Designing a minibinder for the CID domain of SCAF4

A lone aspartate is the only acidic residue in a helical site on the CID domain of human SR-related and CTD-associated factor 4 (SCAF4). Basic, polar and hydrophobic residues make up the rest of the site. The binder has 69 residues, and each variant changes the best version so far, called the working design. Every structure and every effect on binding here comes from computation, not experiment.

Target sequence: MDAVNAFNQELFSLMDMKPPISRAKMILITKAAIKAIKLYKHVVQIVEKFIKKCKPEYKVPGLYVIDSIVRQSRHQFGTDKDVFGPRFSKNITATFQYLYLCPSEDKSKIVRVLNLWQKNGVFKIEIIQPLLDMAAGTS

Starting binder: MTPEQKELAKKAVEELKKDLPEFKKASDDLEGQPGYISLLIRLAVYENPKMEGVTEEVFDELVKIHKEN

The predicted pose of the binder on its target:
């Protein structure tokens, strides 16, 4: 519980900062998420809540948080042992509906992340393609 | 690597050099955990619009260049 509370505080403190968010801050958030891995379902819930509630300028930083947690978890534990990727995928459509409320100039950054996820096999194409199609529908 | 990919890698290295003190500090804070250097590089690539078409091959080259510096 203390690790989850620390992650929540680290993540939500982004709202007190002006983007672009420093890479050091992103790493601290990611480290806090990994430290809370025993309660990964709460960590994912917190990220989904942040993305839902944050102002448009924090949507892309929120996406980078998802990417950082999943990619670091896979790097550290192996793809087969990563619990974060599968858990994020459960509500990923709703999460991306909120991510696309970003400023219009940031939409290409979301699409860029999705394209790199597809190329690197981060999620299956059945998950990625609808999220890419959503970009065309939200313009 | 194609000539275009090599040029993209050179540009990415220059951007990474701007962040070198941040990378060292973050790496020290993370107790040398594998993958955080890769995370730093990935975030730098995402935020640079001139790094269109970054592939896993270019990304792996960036990680190698950083480790050597």
């Amino acid at each position: 519980m203390d690790a989850v509370n620390a992650f929540n505080q680290e993540l939500f403190s982004l709202m007190d900062m002006k983007p672009p968010i420093s890479r050091a801050k992103m790493i601290l958030i990611t480290k806090a998420a990994i430290k809370a891995i025993k309660l990964y379902k709460h960590v994912v819930q917190i990220v989904e809540k942040f993305i839902k509630k944050c102002k448009p300028e924090y949507k892309v930083p929120g996406l980078y948080v998802i990417d950082s947690i999943v990619r670091q978890s896979r790097h550290q534990f192996g793809t087969d042992k990563d619990v974060f990727g599968p858990r994020f995928s459960k509500n990923i459509t709703a999460t991306f509906q909120y991510l696309y409320l970003c400023p219009s100039e940031d939409k290409s950054k979301i699409v860029r992340v999705l394209n790199l996820w597809q190329k690197n096999g981060v999620f299956k194409i059945e998950i990625i393609q609808p999220l890419l199609d959503m970009a065309a529908g939200t313009s | 690597m194609t000539p275009e990919q090599k040029e993209l890698a050179k540009k990415a290295v220059e951007e990474l050099k701007k962040d070198l003190p941040e990378f060292k500090k973050a790496s020290d804070d993370l107790e040398g955990q594998p993958g955080y250097i890769s995370l730093l590089i990935r975030l730098a690539v995402y935020e640079n619009p001139k790094m269109e078409g970054v592939t896993e091959e270019v990304f792996d080259e960036l990680v190698k260049i950083h480790k050597e510096n």

1. Problem: How does predicted binding shift, if at all, on changing Met51 to Asp in helix 3? Solution: It stays equally poor. Neither version has a reliable placement on the target, so the new charge has no contacts to interpret.

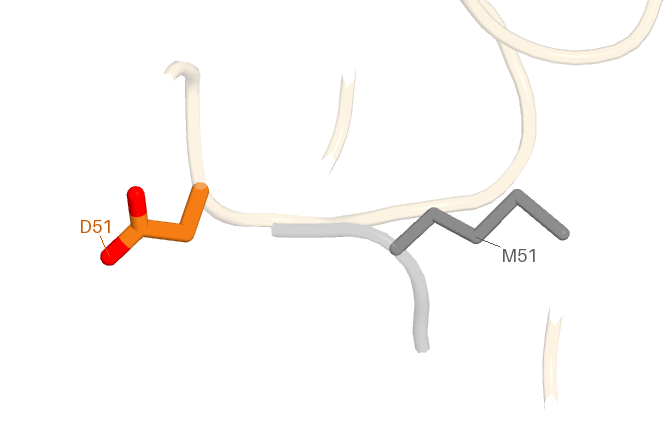
Met51 to Asp, with the old binder laid onto the new pose: old side chains are gray, new ones orange and target residues blue, though none is near enough to appear here. The close-ups each come from a single predicted structure, whose polar contacts are dashed; the text follows the consensus of the predictions, so the two can differ.

2. Problem: Is Leu43 to Tyr, in helix 2, bad news for binding? Solution: It is neutral news, with an equally poor prediction. The binder finds no settled position with either the aliphatic side chain or the ring.

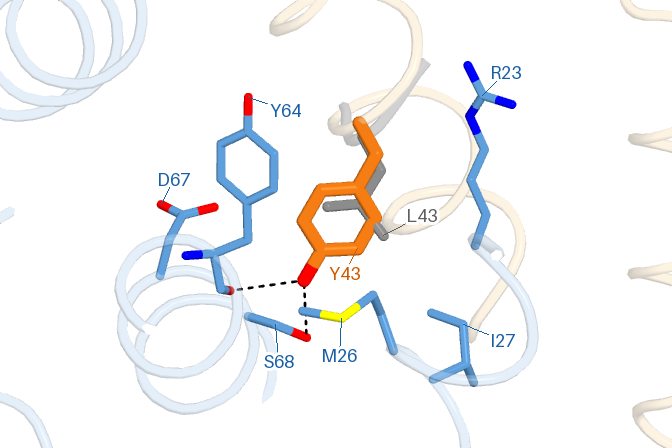
Leu43 to Tyr, with target residues including Met26, Ile27 and Tyr64.

3. Problem: Which binds more tightly, the working design or the variant with Ala26 to Phe in helix 1? Solution: Neither, as the predictions look equivalent. Extra hydrophobic bulk leaves the complex undefined.

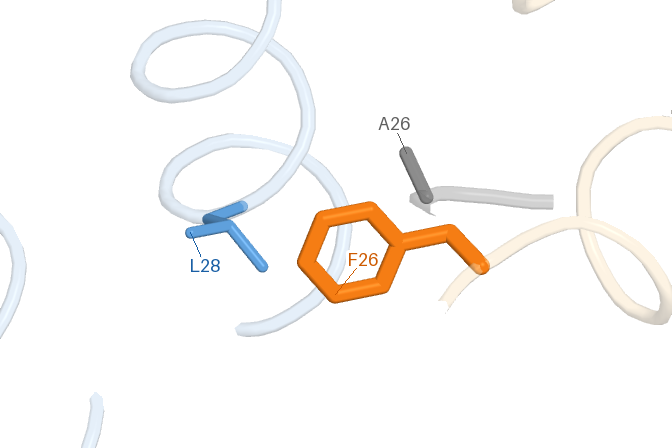
Ala26 to Phe near target Leu28, with the old binder laid onto the new pose.

4. Problem: Does Glu47 to Trp, in helix 2, gain or lose affinity? Solution: Neither, since computed affinity is just as poor. Trading an acid for an indole yields no dependable interface.

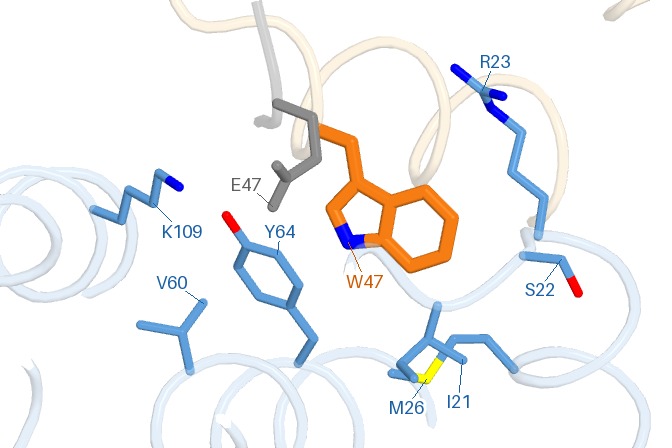
Glu47 to Trp, with target residues including Met26, Tyr64 and Lys109.

5. Problem: Would Tyr36 to Phe, in helix 2, be expected to raise or lower binding? Solution: It is expected to leave binding about the same. Placement is uncertain with or without the hydroxyl.

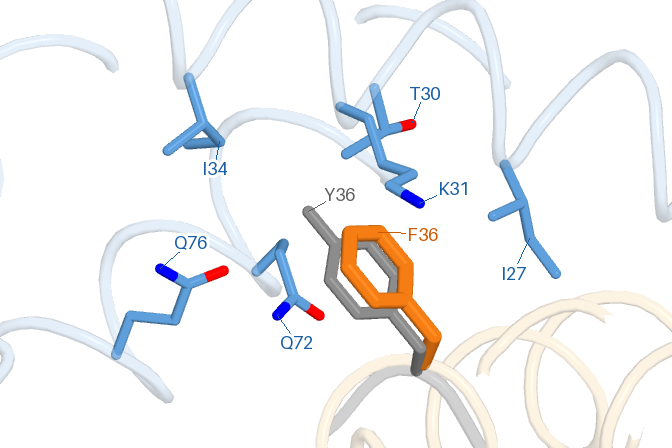
Tyr36 to Phe, with target residues including Ile27, Thr30 and Gln72.

6. Problem: Do Gly35 to Phe in helix 2 and Met51 to Asp in helix 3 together compromise binding? Solution: No, they match the working design's poor prediction. Neither position has trustworthy contacts before or after.

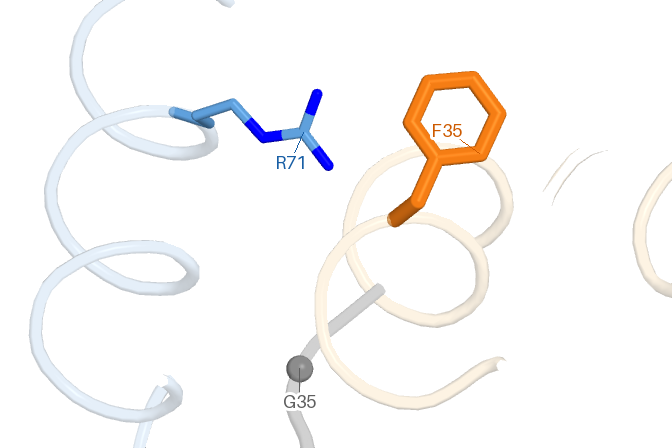
Gly35 to Phe near target Arg71, with the old binder laid onto the new pose.

7. Problem: How does binding shift, if at all, with Asn48 to Gln, in the loop after helix 2? Solution: Predicted binding hardly shifts. The amide reaches one carbon farther, but the binder's position remains unresolved.

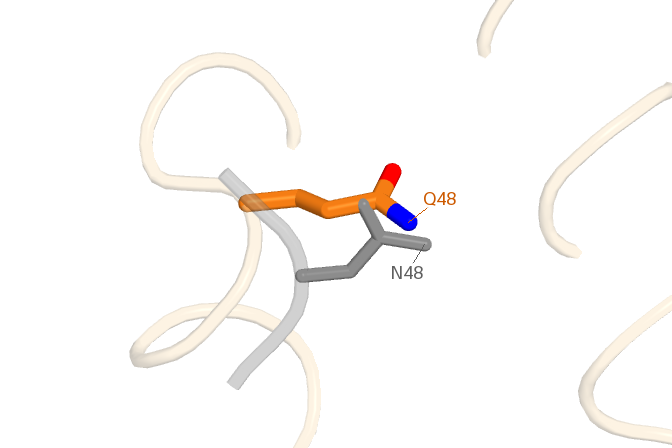
Asn48 to Gln, with the old binder laid onto the new pose and no target residue close enough to draw.

8. Problem: Is Ala44 to Tyr, in helix 2, bad news for binding? Solution: No, the prediction is about the same. The added ring brings no credible binding arrangement, and the start remains the working design.

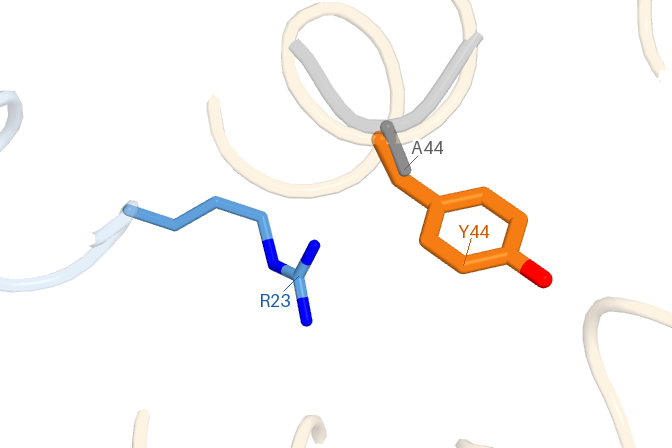
Ala44 to Tyr near target Arg23.

9. Problem: Which binds more tightly, the working design or the variant with Gly32 to Ile and Pro34 to Lys, both in helix 2? Solution: The variant, by a large predicted margin. The binder now has a well-defined position. Ile32 rests against target Gln76 and makes a backbone hydrogen bond with target Gln72, while Lys34 only grazes target His75. Glycine and proline both tend to destabilize helices, so replacing them may steady helix 2, though neither change can be credited alone. Both carry forward.

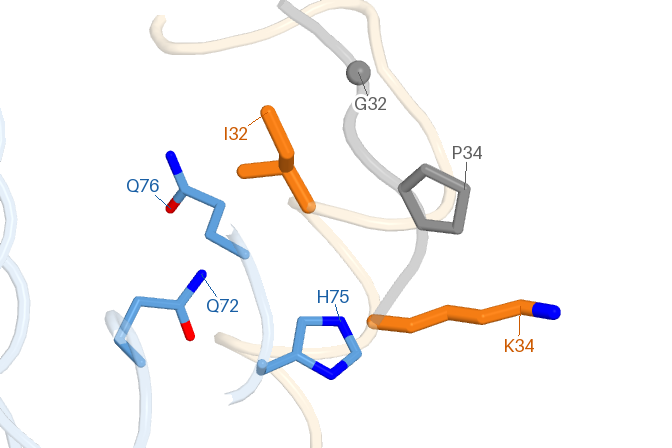
Gly32 to Ile and Pro34 to Lys near target Gln72, His75 and Gln76, with the old binder laid onto the new pose.

10. Problem: Does Leu39 to Gln, in helix 2, gain or lose affinity? Solution: It gains predicted affinity. Leucine lies against target Ile27, Thr30 and Ser68, whereas glutamine stays against Ser68 and hydrogen-bonds to target Asp67, Ser68 and Arg71. An amide both donates and accepts hydrogen bonds, which probably suits this polar patch. Binder Ser38 also replaces binder Tyr46 as a hydrogen-bond partner of target Arg71, and binder Glu47 settles against target Tyr64 and Lys109. Gln39 joins the working design.

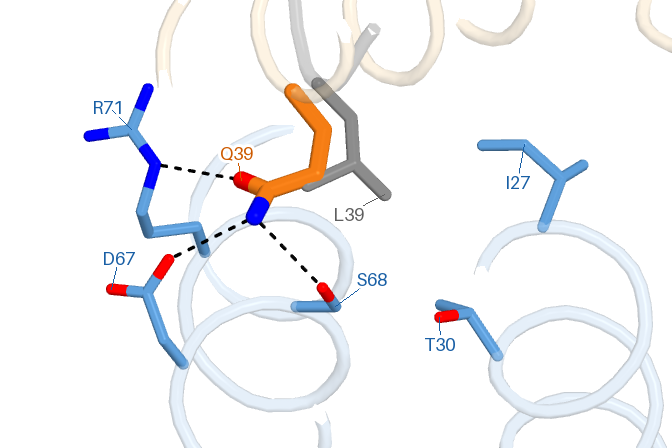
Leu39 to Gln, with target Ile27, Thr30, Asp67, Ser68 and Arg71.

11. Problem: Would Gly35 to Thr, in helix 2, be expected to raise or lower binding? Solution: Lower it, and the predicted fall is large. Glycine makes a backbone hydrogen bond with target His75, but with threonine the binder loses its reliable placement altogether. A branched side chain may obstruct the close approach that glycine allows. Gly35 stays.

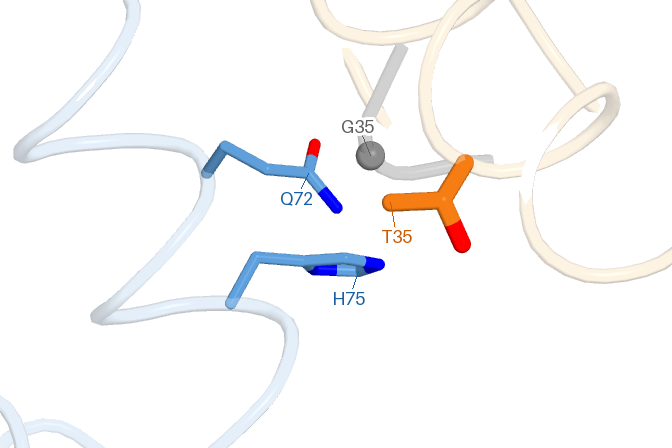
Gly35 to Thr, with target Gln72 and His75.

12. Problem: Do Tyr36 to Phe and Gln39 to Gly, both in helix 2, compromise binding? Solution: Yes, modelled binding weakens. Phe36 keeps tyrosine's contacts with target Ile27, Thr30 and Gln72 and adds target Lys31. Gly39 gives up glutamine's hydrogen bonds and merely brushes target Arg71, which also loses its bond to binder Ser38. Helix 1 gains contacts with target Arg23 and Ala24. The missing amide is the likelier cause, although the changes come together. Neither is kept.

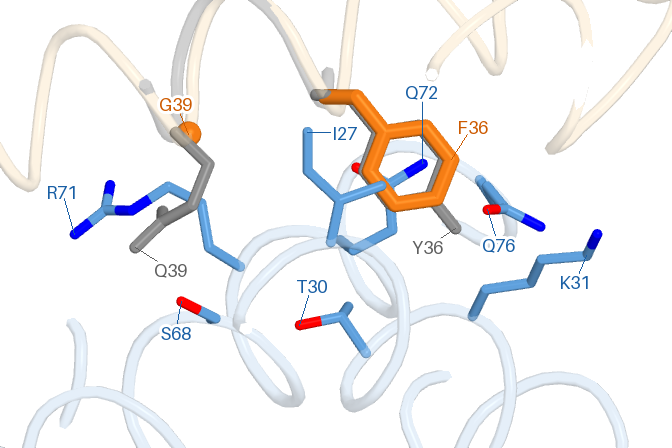
Tyr36 to Phe and Gln39 to Gly, with target residues including Ile27, Lys31, Ser68 and Arg71.

13. Problem: How does binding shift, if at all, with Tyr36 to Gln in helix 2? Solution: The prediction stays about level. Glutamine keeps the contact with target Ile27 and the backbone bond with target Gln72, but loses the ring's packing against target Thr30 and Gln72. New contacts may compensate: binder Glu22 meets target Ala24 and Leu28, and binder Asp28 meets target Lys31. Tyr36 stays.

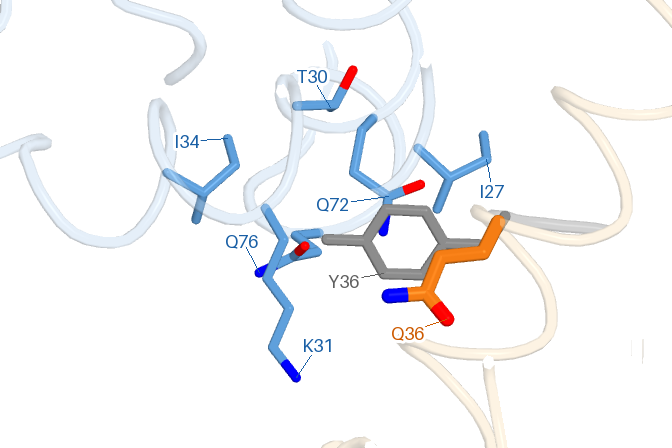
Tyr36 to Gln, with target residues including Ile27, Thr30 and Gln72.

14. Problem: Are Tyr46 to Trp in helix 2 and Pro49 to Glu in helix 3 bad news for binding? Solution: Yes, predicted binding suffers greatly. Like tyrosine, Trp46 nestles against target Tyr64, Asp67, Val113 and Leu116, but it lacks the hydrogen bond to Asp67. Glu49 keeps proline's contact with target Arg112 and adds a salt bridge. Binder Gln39 trades its bonds with target Asp67 and Arg71 for target Gln72, and binder Ser38 also lets go of Arg71. The larger ring may disturb this polar network, but the two effects cannot be separated. Neither change is kept.

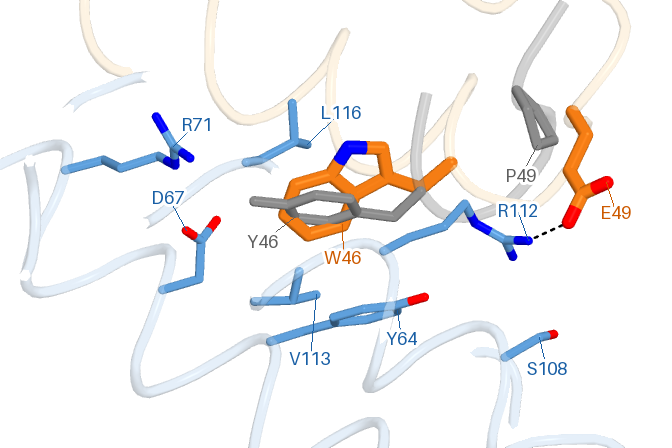
Tyr46 to Trp and Pro49 to Glu, with target residues including Tyr64, Asp67 and Arg112.

15. Problem: Which binds more tightly, the working design or the variant with Tyr46 to Asp in helix 2? Solution: The working design, by a wide computed margin. The variant has no dependable placement. Aspartate probably cannot fill the ring's space among target Tyr64, Val113 and Leu116, and it would put negative charge near target Asp67, tyrosine's hydrogen-bond partner. Tyr46 stays.

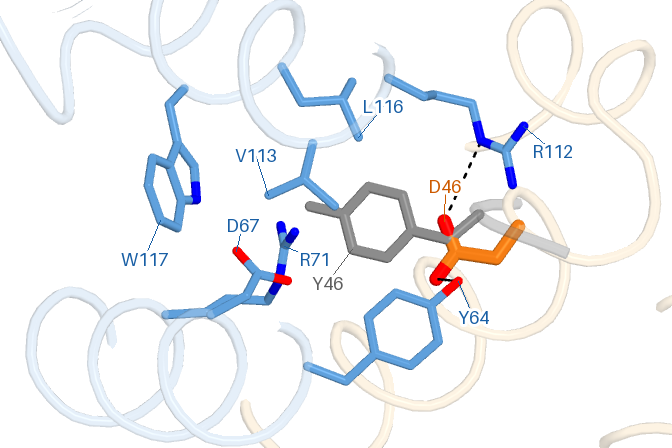
Tyr46 to Asp, with target residues including Tyr64, Asp67, Val113 and Leu116.

16. Problem: Does Val45 to Gln, in helix 2, gain or lose affinity? Solution: Neither, as predicted affinity is essentially unchanged. Valine skims target Arg112 and Leu116, and glutamine only Leu116, suggesting a peripheral position. Elsewhere, helix 1 gains contacts with target Ala24 and Lys31, while binder Gln39 loses bonds to target Asp67 and Ser68, and binder Glu47 loses packing against target Tyr64. Val45 stays.

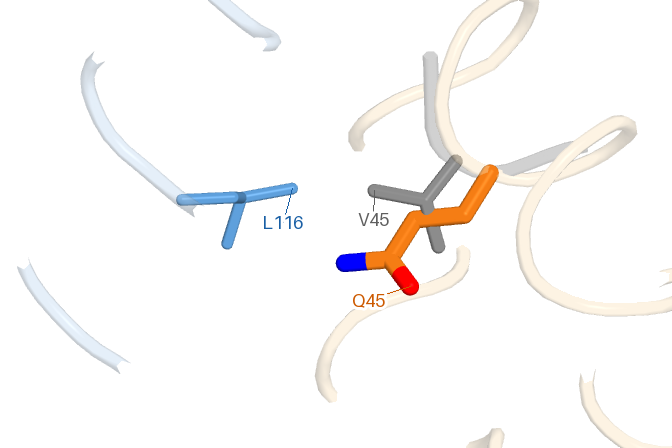
Val45 to Gln near target Leu116.

17. Problem: Would Phe23 to Val, in helix 1, be expected to raise or lower binding? Solution: Raise it, according to the prediction. Phenylalanine leans on target Ile27, which valine scarcely reaches. However, binder Asp19 now rests against target Arg23, and binder Glu22 against target Ala24 and Ile27, so the smaller residue may let helix 1 fit more closely. Binder Gln39 loses its bonds to target Asp67 and Arg71, and binder Ser38 its bond to Arg71, so the contacts explain the gain only partly. Val23 is kept.

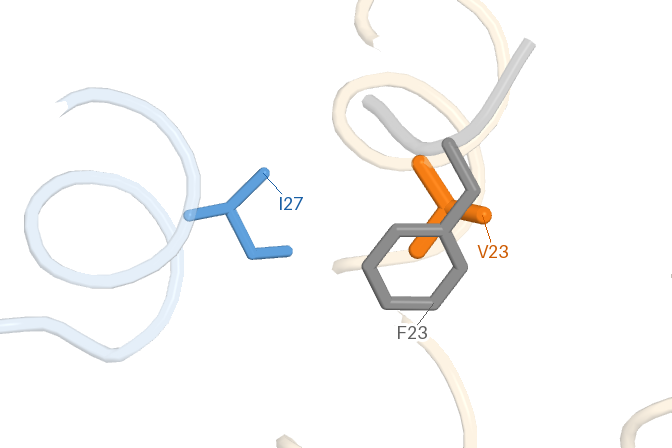
Phe23 to Val near target Ile27.

The best design overall combines Phe23 to Val, Gly32 to Ile, Pro34 to Lys and Leu39 to Gln. It has a confidently modelled interface and is predicted to bind far better than the start.

Final binder: MTPEQKELAKKAVEELKKDLPEVKKASDDLEIQKGYISQLIRLAVYENPKMEGVTEEVFDELVKIHKEN

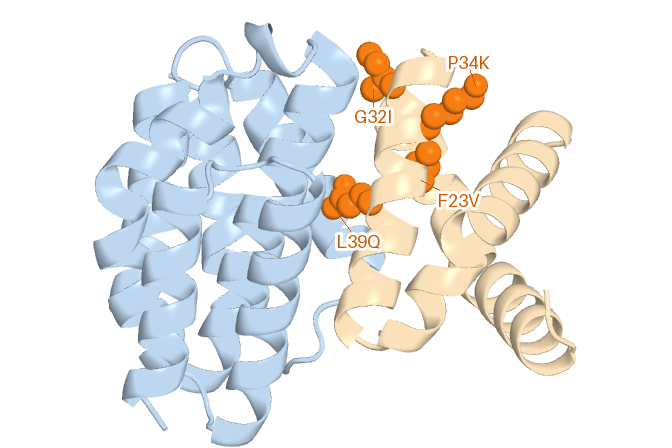
The whole final complex, with the target pale blue, the binder pale orange and side chains that differ from the start as orange spheres.

For this target, the predictions favor an interface carried mainly by helix 2. At binder position 46 they favor tyrosine, whose ring meets a hydrophobic patch while its hydroxyl reaches target Asp67. Position 39 suits glutamine, though its partners vary: in the final model they are target Thr30, Ser68 and the backbone of Met26. Glycine is favored at 35, beside target His75, and the pair Ile32 and Lys34 is preferred to glycine and proline. Binder Leu40 and Leu43 add hydrophobic packing, while positions 36 and 45 tolerate glutamine.

In helix 1, valine is favored over phenylalanine at binder position 23. Acidic residues complement the site's positive charges: binder Glu15 and Asp19 form salt bridges with target Arg23, binder Glu47 with target Lys109, and binder Glu52 with target Lys119, although their individual worth is not established. The predictions argue against threonine at 35, aspartate at 46, and the combinations of Phe36 with Gly39 and Trp46 with Glu49.